The starting design was a 69-residue, three-helix minibinder modelled against an Hpt domain-containing protein from Pacificibacter. It lay across the target's helices, making contact mainly through its own first and third helices.

Target sequence: MINKKHSQTAIEQKLAQTLERTKQRFIVDLNHKIAEIETIQILIQNETERQNALARLAFITHRFSGIAATLGLQSIGDCAAEIEQQIASFIQTPTQLSILSGRIEKLLDLMEDAIVKAL

Starting binder sequence: HVLSEEERKEKSKKRSKAGIKVLGKLLVKLDPSYKPFYEAIIESLKQTAPPSQEELNKMLDKIQAILDQ

This is the structural model for those sequences.
């Protein structure tokens, strides 16, 4: 009983430390990605740059949608999935671009909130 | 819906400042010997233009190196 309890507690402590490190790495990555996504937000307004910028954004949001929920950051994951789905649906009109820009701004605000709350 | 260019730039500045402060706090939490480095960056934010990209990159590199240990 006691030996099994101590082994279980040590395993639980190691898992918690690993999760904390993973979350810290994700927060660092969020900081890098804020600047990149802000750049993309500008580039999608330029017809020449739009498709490449959308491809970059789809990659970022795909990665976020796969990771954020496991770190307790469900709102980031959900917003990223909405953006990814909108890009996959093909953006043709100024109204669609305006909707996308609003979703990008929401994602940036959520990322900032997560960064601030992490510490 | 759509932010003006001025509004977007102002929000970007706020996000950058918040990011720098949080990254600095994380760095000091991981290795307290970086506290003077963090305090110098914070003081620079009060007195002059935001820290250079080089200063930001140095902070990010240090954090990444610690996390990779």
């Amino acid at each position: 009983m006691i030996n099994k309890k101590h082994s279980q507690t040590a395993i639980e402590q190691k898992l918690a430390q690993t999760l904390e490190r993973t979350k810290q790495r994700f927060i660092v990555d969020l900081n890098h990605k804020i600047a990149e996504i802000e750049t993309i937000q500008i580039l999608i307004q330029n017809e020449t740059e739009r498709q490449n910028a959308l491809a970059r954004l789809a990659f970022i949001t795909h990665r976020f949608s796969g990771i954020a929920a496991t770190l307790g950051l469900q709102s980031i994951g959900d917003c990223a999935a909405e953006i990814e789905q909108q890009i996959a649906s093909f953006i043709q009109t100024p109204t669609q671009l305006s909707i996308l820009s609003g979703r990008i701004e929401k994602l940036l605000d959520l990322m900032e909130d997560a960064i601030v709350k992490a510490l | 819906h759509v932010l003006s260019e001025e509004e977007r730039k102002e929000k970007s500045k706020k996000r950058s400042k918040a990011g720098i402060k949080v990254l600095g706090k994380l760095l000091v939490k991981l290795d307290p010997s970086y506290k003077p480095f963090y305090e110098a960056i914070i003081e620079s934010l009060k007195q002059t233009a935001p820290p250079s990209q080089e200063e930001l990159n140095k902070m990010l590199d240090k954090i990444q190196a610690i996390l990779d240990q």

On binder helix 1, K11 formed salt bridges with target E105 and D109. Binder R15 paired with the same two acids and with E38 and E112, while resting against target I34 and L108. Farther along, binder V22 met target I115 and L119. From helix 3, binder L60, I63 and L67 covered the area around target Q24, V28 and H32.

All structures and outcomes described here are computed predictions, and none was checked by experiment. Each mutant was built on the best design so far, called the reference, and compared with it.

The first mutant, L23Y, ranked worse than the starting design. The leucine, on helix 1, had rested against target V28 and N31, and with tyrosine the model found no reliable placement for the binder. The larger, more rigid ring may have fitted this space poorly.

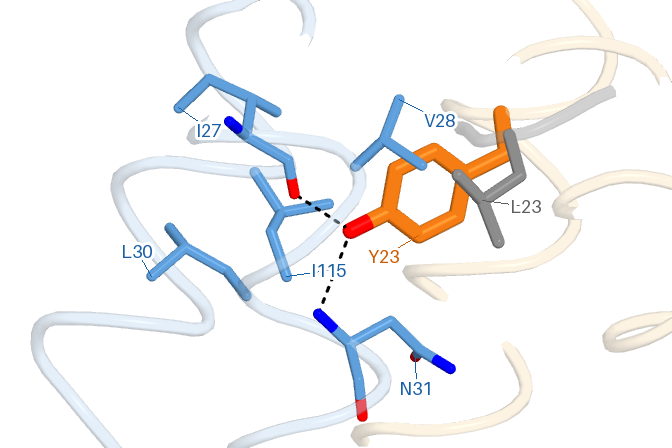
Binder change L23Y near target V28, N31 and I115, with the old side chain in gray, the new one in orange and target residues in blue. Here and below, any dashes link polar atoms that lie close in one sampled model; the text follows the consensus of the predictions, so the two can differ.

K11R+L23Q+L30Q+D68G also came out behind in the prediction, with its position on the target uncertain. It kept a positive charge at binder position 11, but made two helix 1 leucines polar and removed the acid that had paired with target R25. Either loss could have mattered.

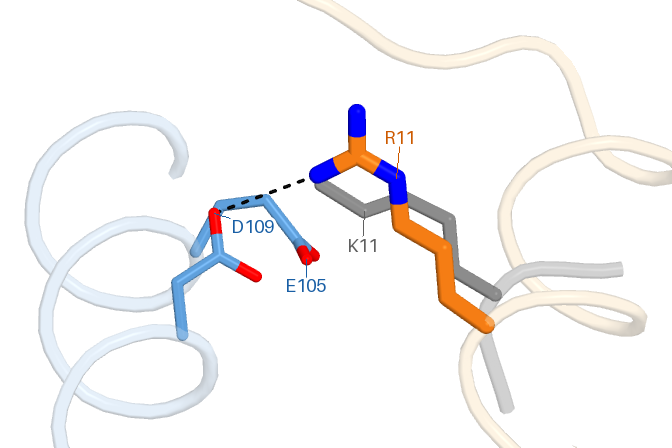
Binder change K11R beside target E105 and D109.

R15Y+L23Y+L26N+L67Y was predicted to impair binding greatly. No dependable arrangement emerged, so only the old contacts offered clues. Tyrosine could not replace the salt bridges of R15, and three leucines facing the target's Q24 to N31 stretch were altered as well.

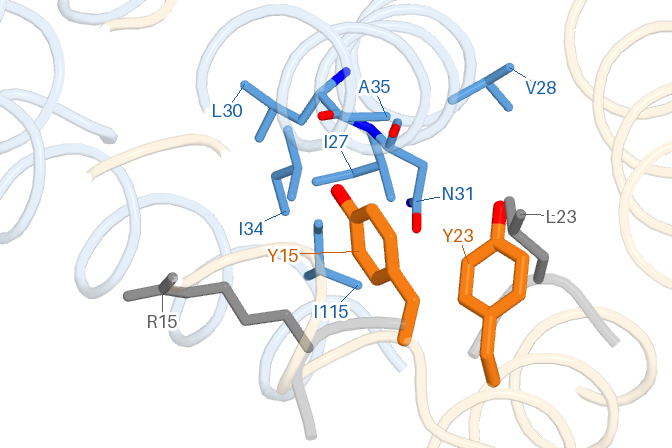
Binder changes R15Y and L23Y, overlaid on the reference pose, near target V28, N31, I34 and I115.

K11M+L26V, both on helix 1, ranked far worse and left the binding geometry unresolved. Methionine has roughly the reach of lysine but no charge to offer target E105 and D109. Valine is shorter than the leucine that had touched target Q24, and less suited to a helix.

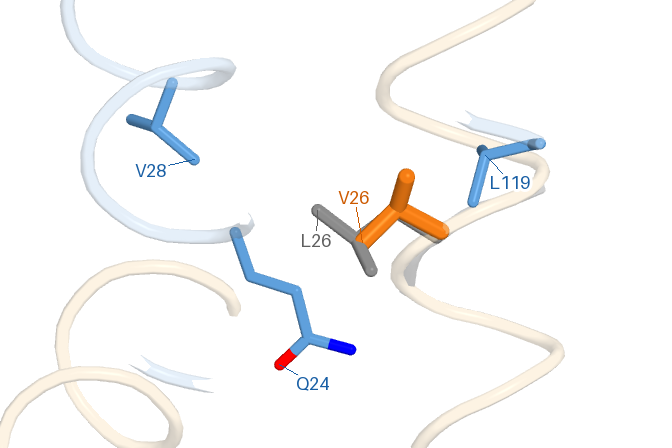
Binder change L26V, overlaid on the reference pose, near target Q24, V28 and L119.

The pair R15Y+L23Y fell far behind in the prediction, again without a settled placement. Since L23Y alone had cost less, the comparison suggested additional harm from R15Y, plausibly because a neutral ring replaced the charge shared by four target acids.

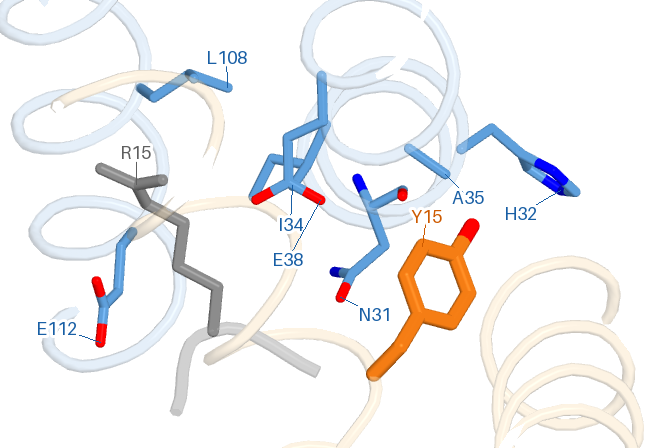
Binder change R15Y, overlaid on the reference pose, among target I34, E38, L108 and E112.

R8L+L26E+L30N+Q53H ranked far below the reference and could not be placed reliably. On helix 1, R8 had touched target I42, while L26 and, faintly, L30 had met target Q24. Q53, on helix 3, had no lasting partner. Replacing two leucines with polar residues may have weakened the packing, although no change was isolated.

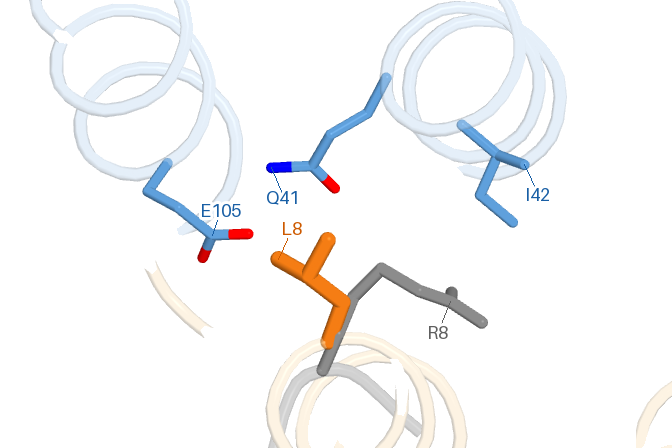
Binder change R8L near target Q41, I42 and E105.

For R8Y+K11Y, the model predicted much poorer binding and gave no trustworthy orientation. Two flexible, positive side chains on helix 1 became neutral rings, which could not have maintained the salt bridges from K11 to target E105 and D109.

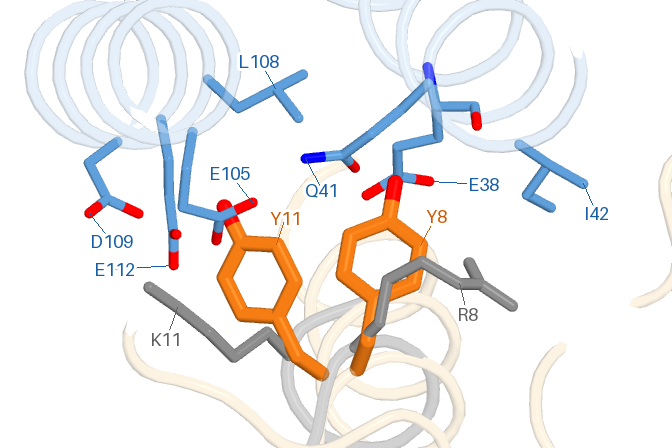
Binder changes K11Y and R8Y, overlaid on the reference pose, near target I42, E105 and D109.

N57K came out ahead in the prediction and became the reference. Neither asparagine nor lysine at this helix 3 position made steady contact with the target. Elsewhere, binder L67 gained contact with target R21, and binder D68 lost its salt bridge to target R25. These shifts did not clearly explain the gain, which may have reflected lysine's greater preference for helices.

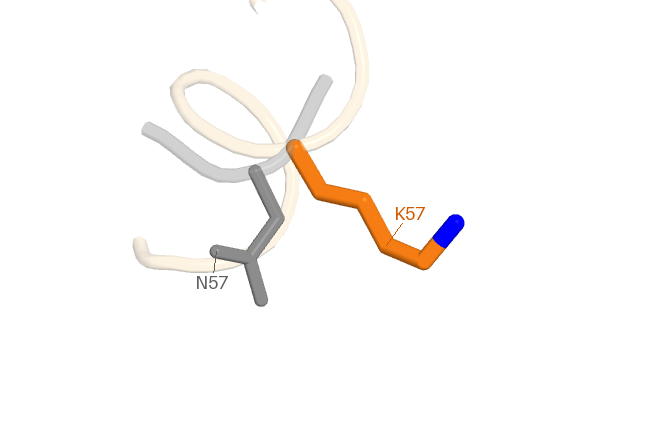
Binder change N57K, with no target residue close enough to be drawn.

K11R+I42V ranked worse than this new reference. Lysine had bridged target E105 and D109, whereas arginine here held only E105, although binder D68 regained its pairing with target R25. Binder position 42, on helix 2, stayed off the interface, so any effect of valine was presumably indirect.

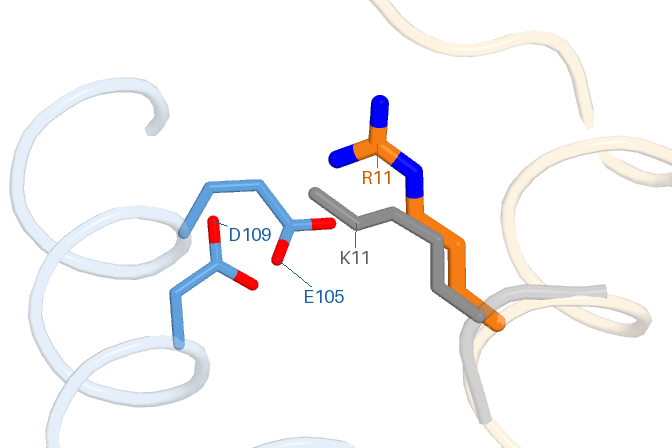
Binder change K11R next to target E105 and D109.

K9R+L26W, both on helix 1, was predicted to improve binding and was carried forward. Position 9 had no steady partner before or after. Leucine at position 26 had reached only target Q24, but the broad tryptophan ring also covered target I27 and V28. Binder Q64 gained hydrogen bonds to target H32 and the backbone of V28, while binder K29 lost its salt bridge and L67 lost some packing. The added nonpolar contact was a plausible cause, though W26 was not tested alone.

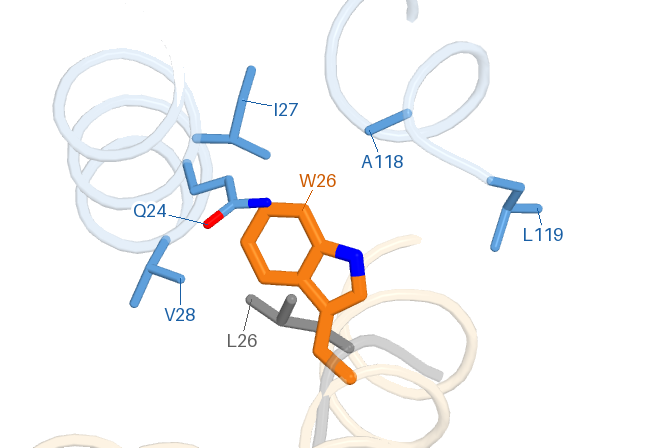
Binder change L26W near target Q24, I27, V28 and L119.

V2Q+A18Y+Q64V+D68W ranked much worse, despite forming new contacts. Q2, in the binder's opening loop, hydrogen-bonded to target S98, and Y18 on helix 1 lay against target E112 and V116. On helix 3, V64 still touched target H32 and W68 met target R25 and V28, but the hydrogen bonds of Q64 and D68 were gone. The extra packing apparently did not compensate.

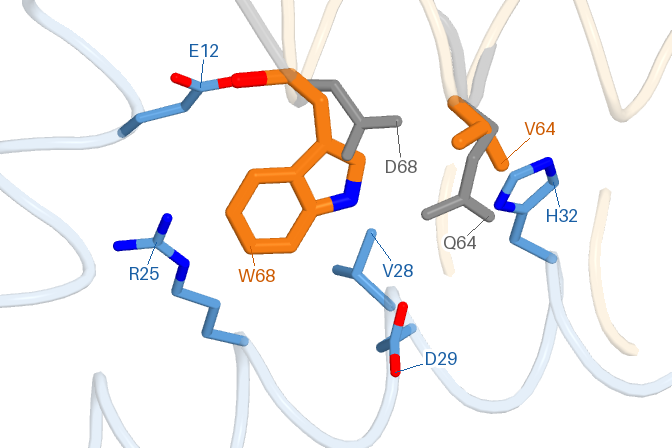
Binder changes D68W and Q64V near target R25, V28, D29 and H32, with the reference binder overlaid on the new pose.

R15N+Q64P was predicted to impair binding severely, and the model could not settle on a complex. Asparagine lacked the length and charge that had let R15 engage four target acids. Proline removed the side-chain hydrogen bonding of Q64 and probably distorted helix 3.

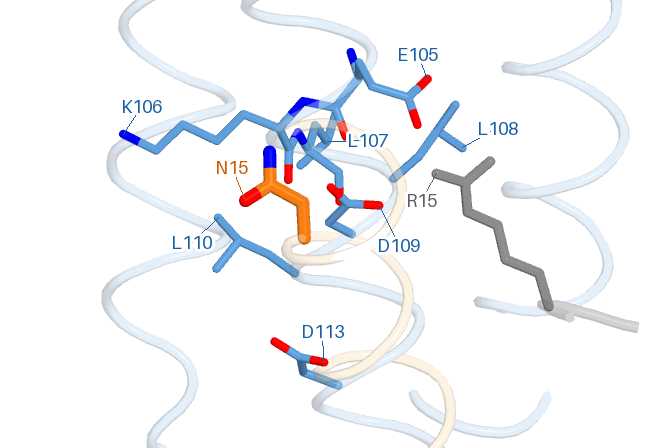
Binder change R15N, overlaid on the reference pose, near target E105, L108 and D109.

K25E+D68S came out far behind in the prediction. K25 on helix 1 had leaned against target L119, and D68 on helix 3 had hydrogen-bonded to target H32. Neither shorter replacement kept a steady contact, and binder W26 slipped away from target I27.

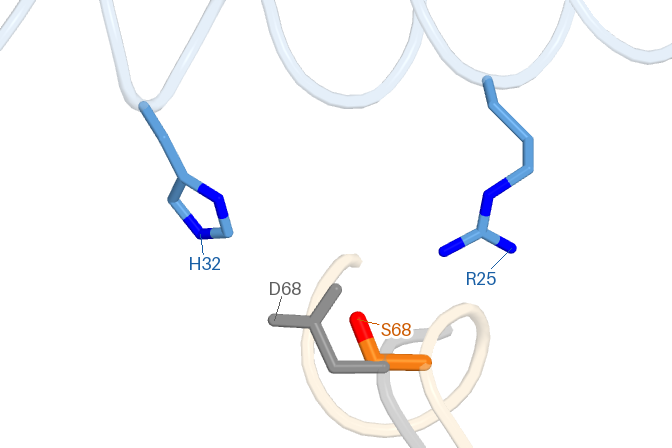
Binder change D68S near target R25 and H32.

L3Y+K11R+K13Y+G19I ranked far better and became the reference. In the opening loop, Y3 kept the contact with target E105. On helix 1, R11 bridged both target E105 and D109, and Y13 had no steady partner. Glycine 19 had only grazed target N31 and I115, whereas isoleucine sat firmly against both. Binder V22 also gained target V116, though some contacts were lost, including the hydrogen bond from Q64 to target H32. Filling the gap left by glycine was an attractive explanation, but the four changes shared the credit.

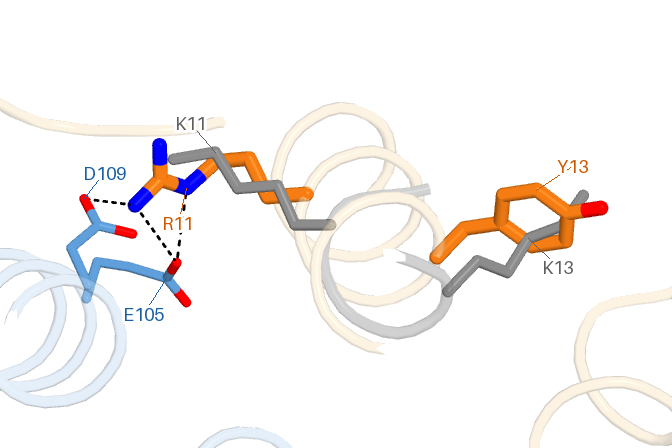
Binder changes K11R and K13Y, with target E105 and D109.

R11Y+R15Q+A18D+L67M ranked far worse, and the binder adopted a different pose. The salt bridges of both helix 1 arginines vanished. Y11 and D18 found no steady partners, Q15 moved to target L15, and M67 shifted from target V28 to R21, T22 and R25. Removing two positive charges and adding a negative one probably disfavored the acidic site.

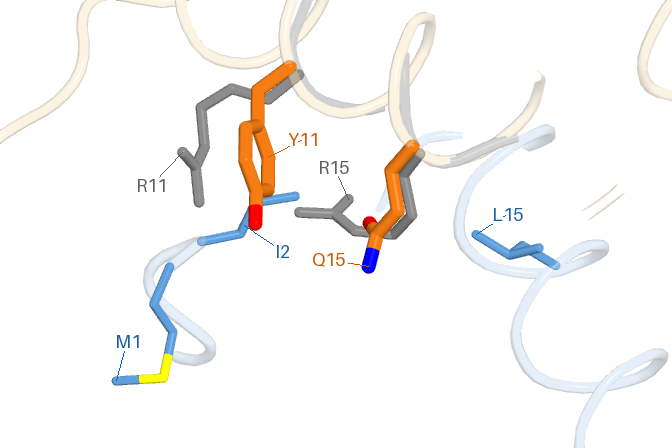
Binder changes R15Q and R11Y near target M1, I2 and L15, with the reference binder overlaid on the new pose.

R8L+W26E+Y34M+I42V came out behind in the prediction. L8 retained the arginine's contacts with target Q41 and E105 and added I42. However, E26 only brushed target L119, against which the tryptophan had rested in the reference. Losing this nonpolar cover may have mattered, as may the two helix 2 changes, which lay off the interface.

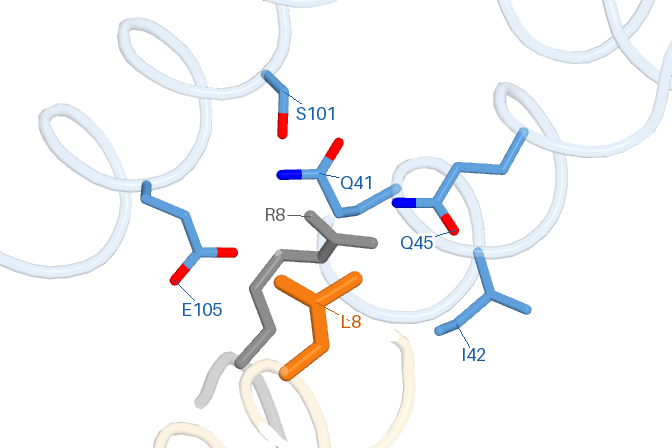
Binder change R8L among target Q41, I42, Q45 and E105.

R9K+R11K+W26L+K57D was predicted to impair binding markedly. K11 still touched target E105 but kept a salt bridge only to D109, and L26 met target Q24 instead of L119. Binder positions 9 and 57 remained without steady contacts. The mutant undid several accepted changes at once, so their separate costs were unknown.

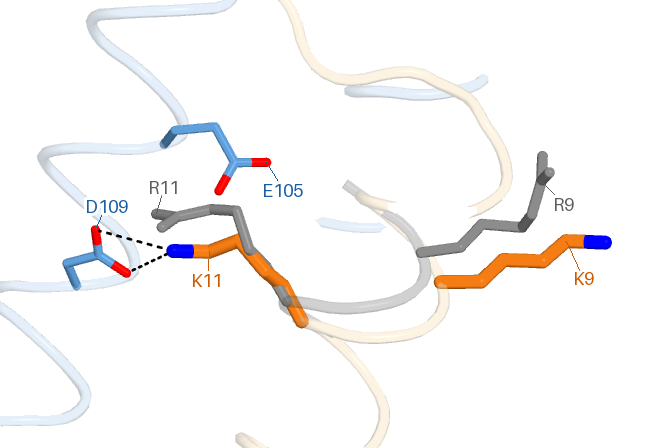
Binder changes R11K and R9K, with target E105 and D109.

The best design overall therefore combined N57K, K9R+L26W and L3Y+K11R+K13Y+G19I. It ranked far better than the start, and its interface was modelled with confidence.

Final binder sequence: HVYSEEERRERSYKRSKAIIKVLGKWLVKLDPSYKPFYEAIIESLKQTAPPSQEELKKMLDKIQAILDQ

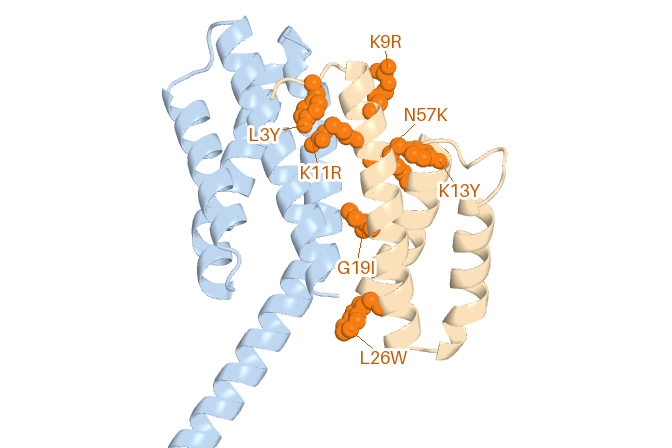
The whole final complex, with the target in pale blue, the binder in pale orange and side chains that differ from the start as orange spheres.

Taken together, the predictions favored long, positive side chains facing target E38, E105, D109 and E112. Binder R15 engaged all four, and every mutant lacking it ranked far worse. Position 11 appeared to need a positive charge too, with no clear case for arginine over lysine.

Beside this charged patch, the predictions favored nonpolar side chains at binder I19, V22, L23 and W26, covering target N31, I115, V116 and L119. On helix 3, the best design kept L60 and L67 against target N31 and V28, with polar Q64 and D68 supplying hydrogen bonds around target V28, N31 and H32. Lysine was preferred to asparagine at position 57, even without direct contact.

The predictions argued against neutralizing positions 11 or 15, placing tyrosine at 23, making 26 small or polar, and giving up the hydrogen bonds at 64 and 68. Apart from L23Y and N57K, these preferences were inferred from changes made in combination.